# An antibody Fv against a Halorubrum DUF7344 domain

A lone histidine sits on a helix of the target, a DUF7344 domain-containing protein from Halorubrum. The site around it includes leucines, acidic side chains and the protein's N-terminus. All structures and changes in binding described here were computed, and none was measured.

Target: MQVIAGLSEGTVTEVADLRPRGTQPAEVEAELRETHLPRLDAAGYIEWDPETGTISKGPRFGELERELDDGLDGGRR

Starting Fv: VH: EVQLVESGGGLVQPGGSLRLSCAASGFRLYFYGIHWVRQAPGKGLEWVAGIIPIDGTIYYADSVKGRFTISADTSKNTAYLQMNSLRAEDTAVYYCARNRVFDTPRIDYWGQGTLVTVSS VL: DIQMTQSPSSLSASVGDRVTITCRASQFVDSYNLAWYQQKPGKAPKLLIYGASTLQSGVPSRFSGSGSGTDFTLTISSLQPEDFATYYCQQSYPSHLTFGQGTKVEIK

Co-folded model of the target and the binder:
């Protein structure tokens, strides 16, 4: 699952762009849609529209991106 | 620098309880997954529980479900493992570990471990 | 749950040897969720490889990972004395982690 990298690079705009393998267990897909995406949206890190399946950066996305960047010097600058 | 320091291990009787702490420094644990992984003497690694504080997700291994509770206090940058109804087979070194979440998962930092001995 | 079975359980090799350790999953594992760890006696594990083949920062280039599906391999191209350790594979999905039983590497 490449939520953060996909949003940063512009390669993810819909939930269908995440892990499009066709062999994902139903409980993994349900957890993403029912828990992770809604909670990240509510906290302002992403914008999640369950009706259209679209995902975009939220106003706080930069905080998440900076904290999870594990580059040699401790993150992006 | 990134550090994880476990504490709270010790000797406890079967059926007893113990609370482990994992004090994190050099990063904000709110944005990471925190796992407990244990290793019985002379044995391999066994995952126990995980928490993703930013979205509140919690997972347990079947062997501890109902007996152990993982939690985090983000204001103290500390994760906890409450262990109840302890059994001899819970005897192990317990590691706290940081996991990257939402992208390629990986446990990139581990604590030193704390020993839990469950014995009559 | 997905079981991860490592082969061999232990091995002895000489400095300079090429060492191959395999990890077999009981069902399909996305390569993205496969990692390898090194553990020396008395120490915590250390991340070597993530995403099946991506080398963690600071890990010597003699370590490499490969494989997909149910079969994954860790290779040490030229064994060094400091590589005496136990190695673990680990998968992260669905919703929990599973480690292999470990492979102990002893240097002759």
């Amino acid at each position: 699952m490449q939520v953060i990298a996909g949003l940063s690079e512009g390669t993810v705009t819909e939930v269908a762009d995440l892990r499009p393998r066709g062999t994902q267990p139903a409980e993994v897909e349900a957890e993403l849609r029912e828990t992770h995406l809604p909670r990240l949206d509510a906290a302002g890190y992403i914008e999640w529209d369950p009706e259209t399946g679209t995902i975009s950066k939220g106003p706080r996305f930069g905080e998440l991106e900076r904290e999870l960047d594990d580059g040699l010097d401790g993150g992006r600058r | 620098e990134v550090q994880l320091v476990e504490s709270g291990g010790g000797l406890v009787q079967p059926g007893g309880s113990l609370r482990l702490s994992c004090a994190a420094s050099g990063f904000r644990l709110y944005f990471y997954g925190i796992h407990w992984v244990r290793q019985a003497p002379g044995k391999g690694l066994e995952w126990v529980a995980g928490i993703i504080p930013i979205d509140g997700t919690i997972y347990y291994a079947d062997s501890v479900k109902g007996r152990f509770t993982i939690s985090a206090d983000t204001s103290k940058n500390t994760a906890y493992l409450q262990m109840n109804s302890l059994r001899a087979e819970d005897t192990a070194v317990y590691y706290c570990a940081r996991n990257r979440v939402f992208d390629t998962p990986r446990i990139d930092y581990w604590g030193q471990g704390t020993l839990v001995t469950v014995s009559s | 749950d997905i079981q991860m079975t490592q082969s061999p359980s232990s091995l002895s090799a000489s400095v300079g040897d090429r060492v191959t350790i395999t990890c077999r999953a009981s069902q399909f594992v996305d390569s993205y969720n496969l990692a390898w760890y090194q553990q020396k006696p008395g120490k915590a594990p250390k991340l070597l490889i993530y995403g099946a083949s991506t080398l963690q920062s600071g890990v010597p280039s003699r370590f490499s990972g490969s494989g997909s599906g149910t079969d994954f391999t860790l290779t040490i191209s030229s064994l060094q004395p400091e590589d005496f350790a136990t190695y673990y594979c680990q998968q992260s999905y669905p919703s929990h982690l599973t480690f292999g039983q470990g492979t102990k590497v002893e240097i002759k």

Antibody residues are marked HC (heavy chain) or LC (light chain) and numbered sequentially along each chain; unmarked residues belong to the target. Each trial altered the template, meaning the best design up to that point.

## 1. HC Y32->R + HC D108->W

HC Y32, in CDR-H1, lay against E67 and L68 and hydrogen-bonded to the E67 backbone, while HC D108 sat near the like-charged D70. The pair was predicted to be tolerated, without displacing the template. Arginine formed a salt bridge with E67 and tryptophan met D73, but the pose shifted and hydrogen bonds to M1 and A5 disappeared, perhaps cancelling the gains.

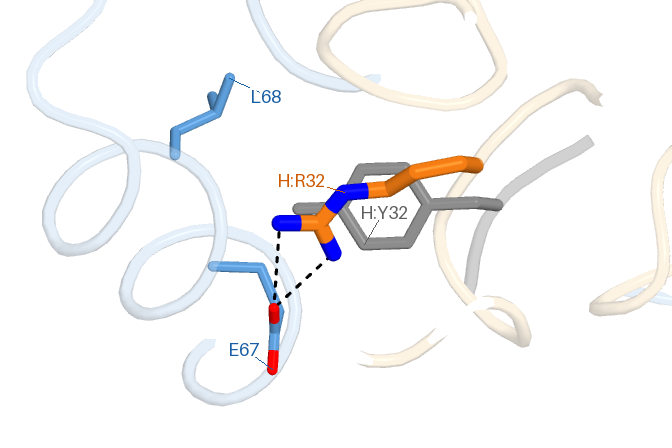
HC Y32->R near E67 and L68, with the old side chain gray, the new one orange and target residues blue. Dashes in these pictures mark polar contacts in a single prediction; the text counts only contacts that most of the models share.

## 2. HC Y59->W + LC Y32->F

HC Y59, in CDR-H2, hydrogen-bonded to E31 and H36; LC Y32, in CDR-L1, bonded to the M1 backbone. Predicted affinity was essentially unchanged, and the template stayed. Tryptophan rested against E31 and H36, while phenylalanine only grazed M1. Aromatic contact may have compensated for the missing hydroxyls.

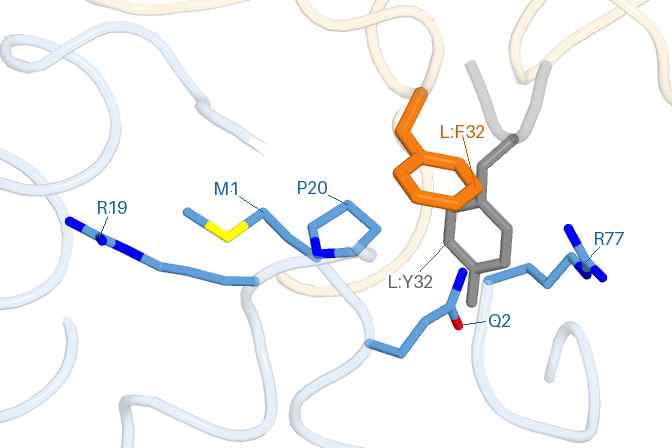
LC Y32->F beside M1 and Q2.

## 3. HC F31->E + HC R100->I

HC F31 touched Y45, L64 and E67. HC R100, in CDR-H3, held the L68 backbone and paired with D70. The variant was a poorer predicted binder and could not be placed reliably. Plausibly, a carboxylate suited neither the nonpolar patch nor E67, and isoleucine could not replace arginine's polar bonds.

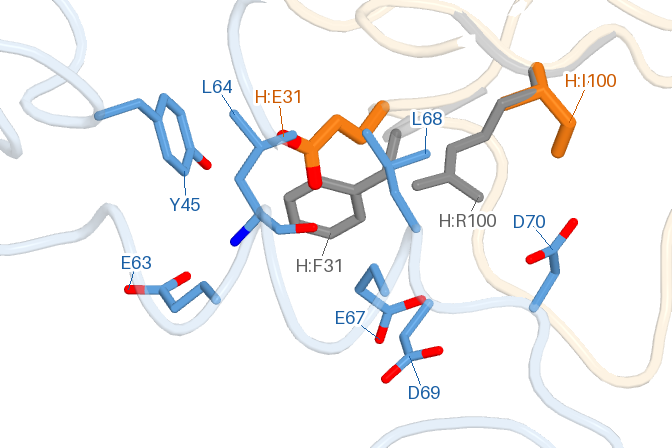
HC F31->E + HC R100->I laid onto the template's pose, near Y45, L64, E67, L68 and D70.

## 4. HC D55->L + LC S95->Y

HC D55 hydrogen-bonded to H36 and, through its backbone, to R39. LC S95, in CDR-L3, merely brushed E31. These substitutions were predicted to boost binding and entered the template. In a shifted pose, leucine settled against H36 and L40 and kept the R39 bond, while tyrosine covered E31 and bonded to H36. Fuller burial of this helix probably helped.

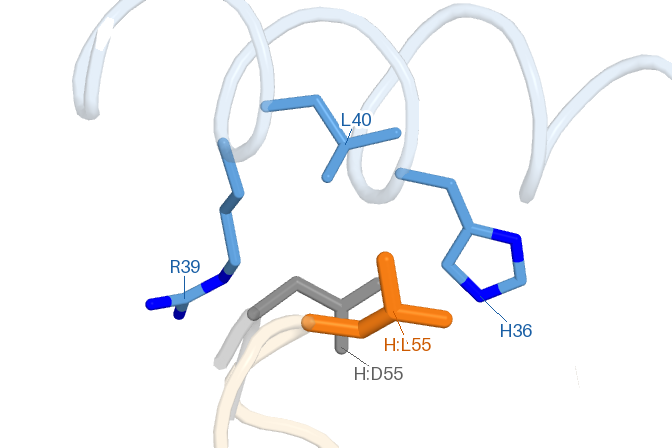
HC D55->L among H36, R39 and L40.

## 5. HC D103->P + LC P94->I

In the new template, HC D103 and LC P94 only skimmed Q2 and V28, respectively. Predicted affinity was lower, and both substitutions were dropped. Proline reached M1, A5 and D70, and isoleucine met E27 and V28. However, HC F102 left L40 and L64, possibly because a proline beside it reshaped CDR-H3.

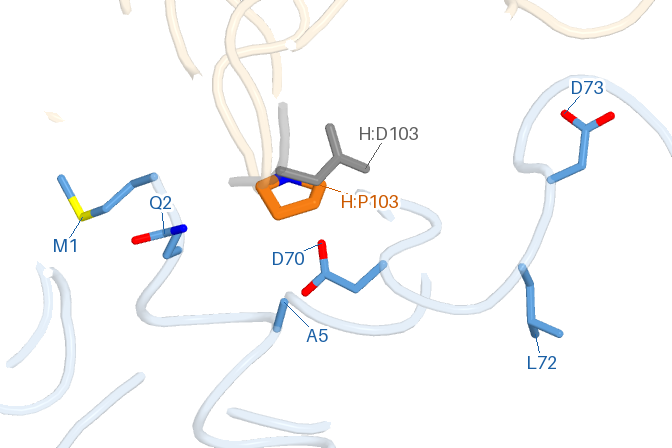
HC D103->P near M1, Q2, A5 and D70.

## 6. HC Y32->A + HC I54->A

HC Y32 engaged the E67 backbone and L68, and HC I54 leaned on L40 and Y45. The pair was predicted to be severely damaging. No dependable pose emerged; methyl groups were presumably too small to cover these largely nonpolar surfaces.

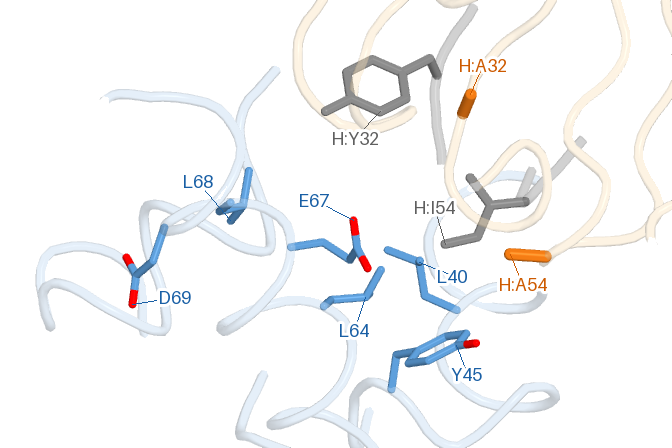
HC I54->A + HC Y32->A near L40, Y45, E67 and L68.

## 7. HC L55->P + HC Y59->R

HC L55 contacted H36, R39 and L40, while HC Y59 bonded to E31. This was a far poorer predicted binder, with no trustworthy pose. Proline may have distorted CDR-H2, or arginine may have been an inadequate stand-in for a ring.

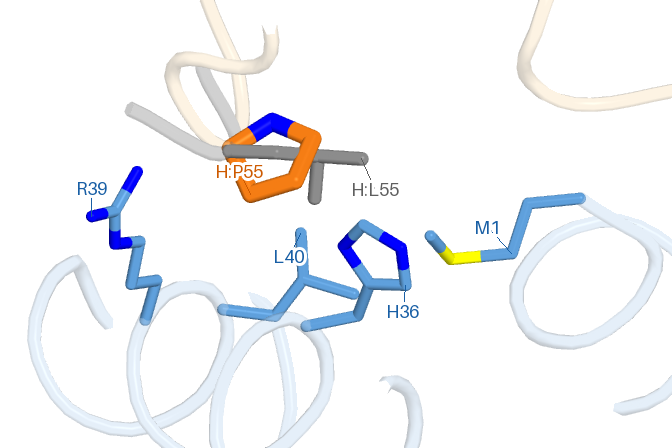
HC L55->P beside H36, R39 and L40.

## 8. HC F31->L + HC I54->L

HC F31 spanned Y45, L64 and E67, and HC I54 touched L40 and Y45. The change was predicted to be advantageous, and both leucines were carried forward. HC L31 retained E67, while HC L54 retained Y45 and gained a backbone bond to R39. Local contacts hardly explained the gain, although new ones appeared elsewhere, at Q2, P20 and R21.

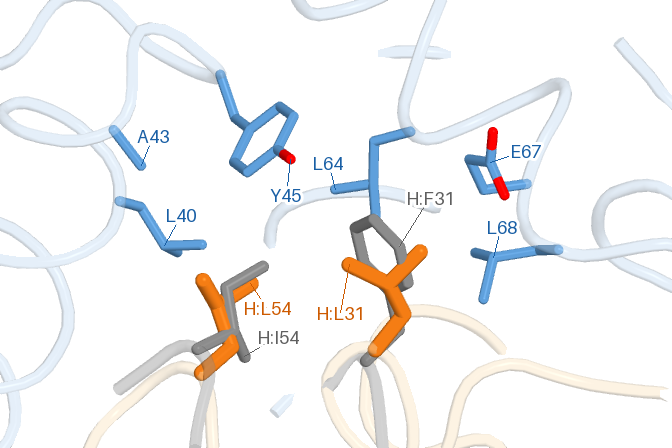
HC F31->L + HC I54->L near L40, Y45, L64 and E67.

## 9. HC V101->I + LC Y95->S

HC V101 had only glancing contact with M1, whereas LC Y95 lay against H36 and hydrogen-bonded to it. The variant was inferior by the computed score and was discarded. Isoleucine made a backbone bond with M1, but serine held nothing steadily, and HC Y59 also lost its H36 bond. Uncovering the histidine was a likely cost.

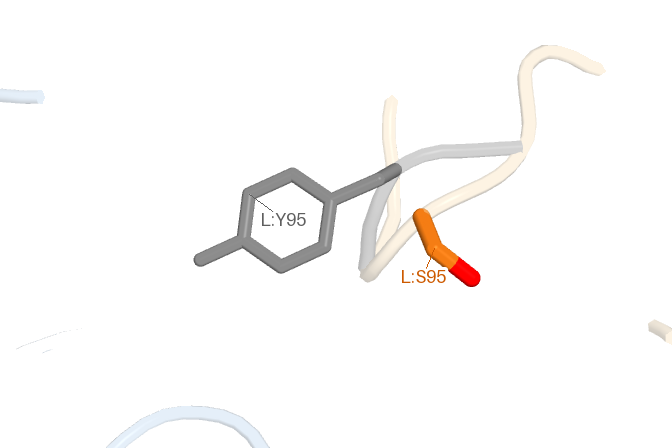
LC Y95->S, with the old binder laid onto the new pose and no target residue close enough to draw.

## 10. HC Y32->H + LC T54->K

HC Y32 touched L68 and bonded to the E67 backbone; LC T54, in CDR-L2, had no lasting partner. Predicted affinity was higher, making this variant the template. Histidine hydrogen-bonded to E67, lysine formed a salt bridge with E9, and the shifted pose brought HC R100 onto E67. Both new residues seemed suited to an acidic surface, though their contributions could not be separated.

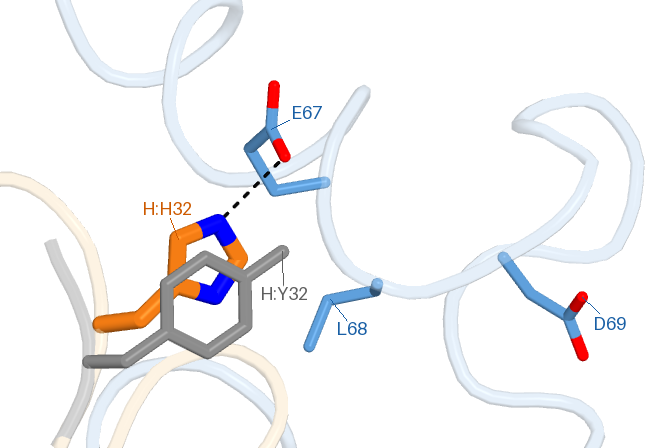
HC Y32->H near E67, L68 and D69.

## 11. LC L55->F + LC Y93->D

LC L55 made no consistent contact, while LC Y93 lay against M1 and P20 and bonded to Q24. The pair was predicted to diminish binding and was not kept. The pose moved, and phenylalanine found R76, but aspartate had no stable partner. It was probably too short and polar to replace the ring.

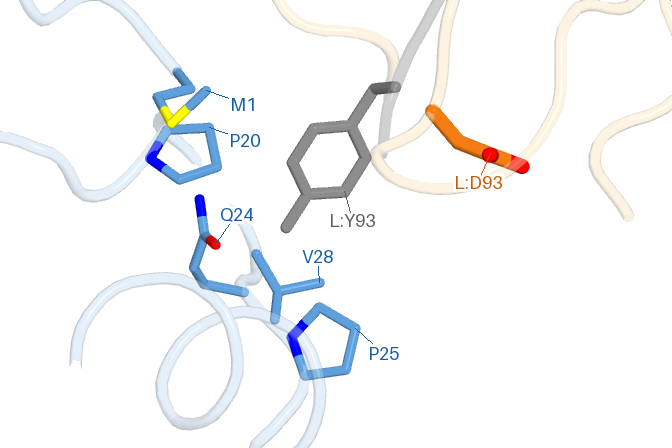
LC Y93->D near M1, P20 and Q24.

## 12. LC P94->L + LC Y95->T

LC P94 rested on V28, and LC Y95 stretched across V28, E31 and H36. The result was a poorer predicted binder, so the template stood. Leucine added contact with E27, but threonine scarcely reached H36, again suggesting that a small side chain left this helix exposed.

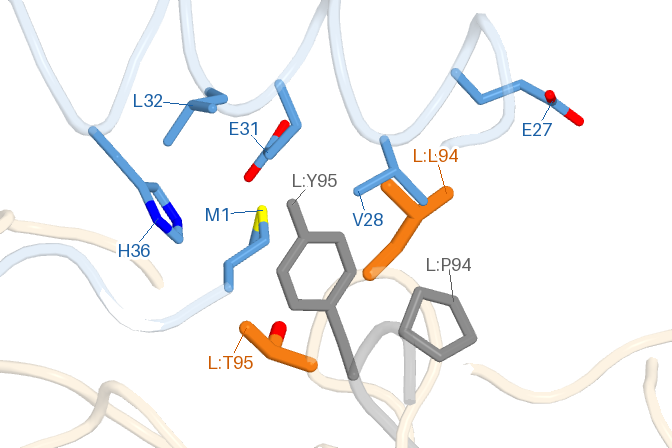
LC Y95->T + LC P94->L near E27, V28, E31 and H36.

## 13. LC Y50->E + LC Y95->L

LC Y50, a framework residue, had no regular target contact; LC Y95 covered V28, E31 and H36. Predicted affinity was much lower. Glutamate found no partner, leucine only brushed E27 and E31, and HC Y59 lost contacts in a shifted pose. Aliphatic bulk apparently could not replace the ring, although adding negative charge against an acidic target may also have hurt.

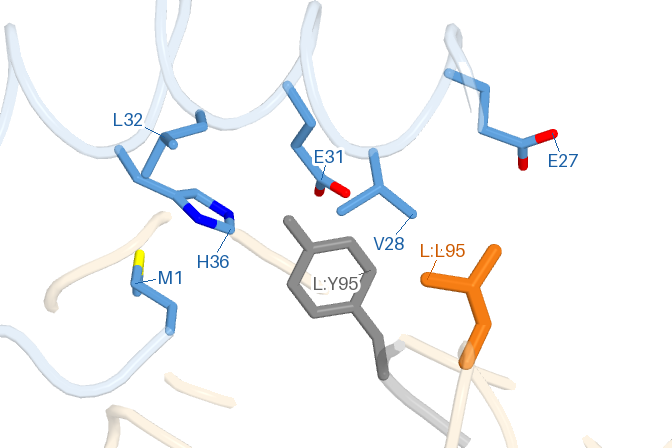
LC Y95->L near E27, V28, E31 and H36.

## 14. HC D103->N + HC R106->Y

In this template, HC D103 hydrogen-bonded to the backbone of M1, V3, I4 and A5, and HC R106 to that of L68. The substitutions were predicted to be damaging and were rejected. Asparagine retained only a contact with M1, and tyrosine grazed L68. The carboxylate had probably capped the start of the N-terminal helix, where free backbone NH groups favor a negative charge.

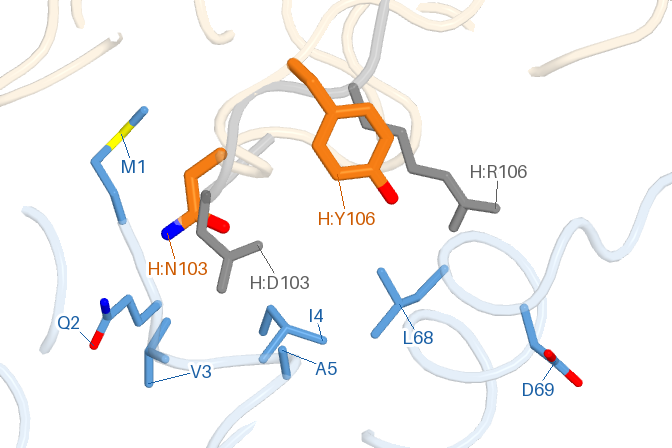
HC D103->N + HC R106->Y near M1 through A5 and L68.

## 15. LC F28->K + LC P94->G

LC F28 lay against P20 and R21, and LC P94 against V28. The pair was predicted to be tolerated, but the template was retained. Lysine touched T23 and glycine's backbone bonded to Q24, while the E9 salt bridge was lost. These exchanges appeared to balance.

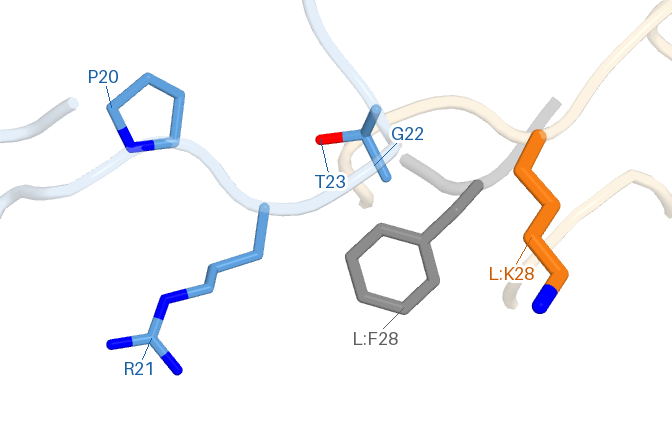
LC F28->K beside P20, R21 and T23.

## 16. HC T104->H + LC Y95->R

HC T104 touched Q2, and LC Y95 lay over V28, E31 and H36. Together the substitutions were predicted to diminish binding, and neither was adopted. The pose shifted, leaving histidine just at the edge of M1. Arginine formed a salt bridge with E31 but missed H36, so charge pairing seemed not to repay the lost aromatic contact.

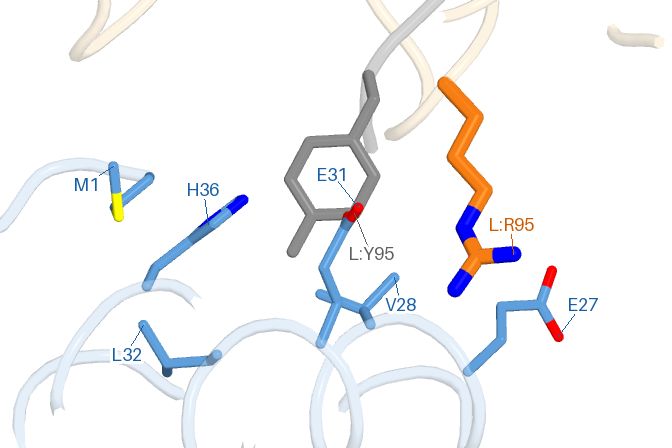
LC Y95->R near E27, E31 and H36.

## 17. HC R28->N + HC Y59->N

HC R28 had no persistent partner, while HC Y59 bonded to E31 and H36. The variant was markedly inferior by the computed score. In a shifted pose, HC N28 made a backbone bond to E67, but HC N59 lost hold of the target and HC R100 left E67. Asparagine was probably too short to do the tyrosine's work.

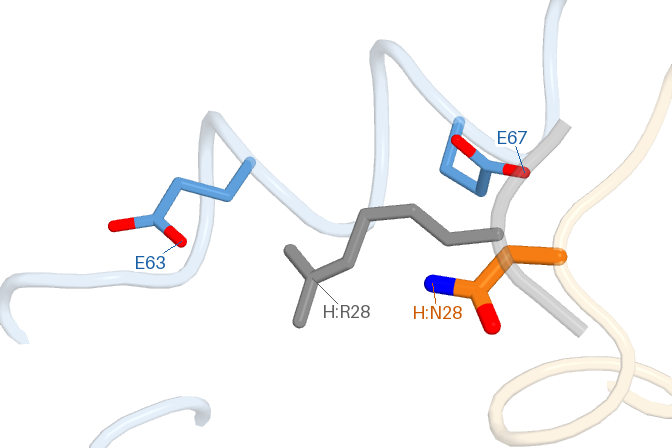
HC R28->N near E63 and E67.

## The resulting design

The best design came from trial 10 and carried HC F31->L + HC Y32->H + HC I54->L + HC D55->L + LC T54->K + LC S95->Y. It was a far better predicted binder than the starting Fv, with a moderately confident interface.

Final Fv: VH: EVQLVESGGGLVQPGGSLRLSCAASGFRLYLHGIHWVRQAPGKGLEWVAGIIPLLGTIYYADSVKGRFTISADTSKNTAYLQMNSLRAEDTAVYYCARNRVFDTPRIDYWGQGTLVTVSS VL: DIQMTQSPSSLSASVGDRVTITCRASQFVDSYNLAWYQQKPGKAPKLLIYGASKLQSGVPSRFSGSGSGTDFTLTISSLQPEDFATYYCQQSYPYHLTFGQGTKVEIK

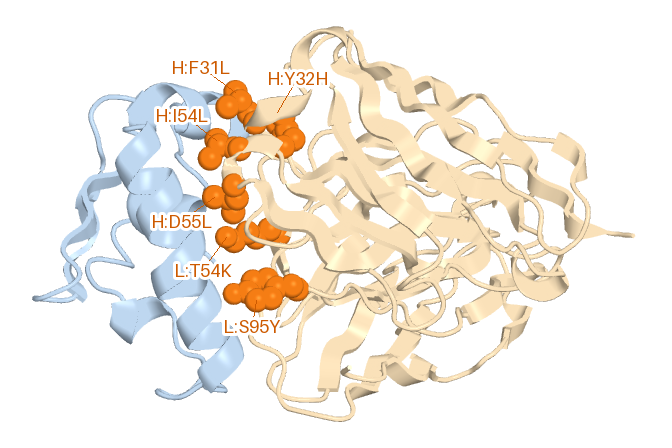
The whole final complex, with the target pale blue, the binder pale orange and side chains that differ from the start as orange spheres.

## What the predictions favored

Because substitutions came in pairs, preferences at single positions remained inferences. The most consistent was for aromatic rings against E31 and H36: tyrosine at LC 95, and tyrosine or tryptophan at HC 59. Leucines at HC 31, 54 and 55 suited the surface formed by L40, Y45 and L64, and LC Y93 covered M1 and P20.

The polar partners in the favored design were HC D103 at the N-terminal helix, HC H32 and HC R100 at E67, HC R106 at the L68 backbone, and LC K54 opposite E9.

The predictions argued against small, aliphatic or charged replacements for the rings facing H36, alanines at HC 32 and 54, prolines at HC 55 or 103, and new acidic residues at HC 31, LC 50 or LC 93.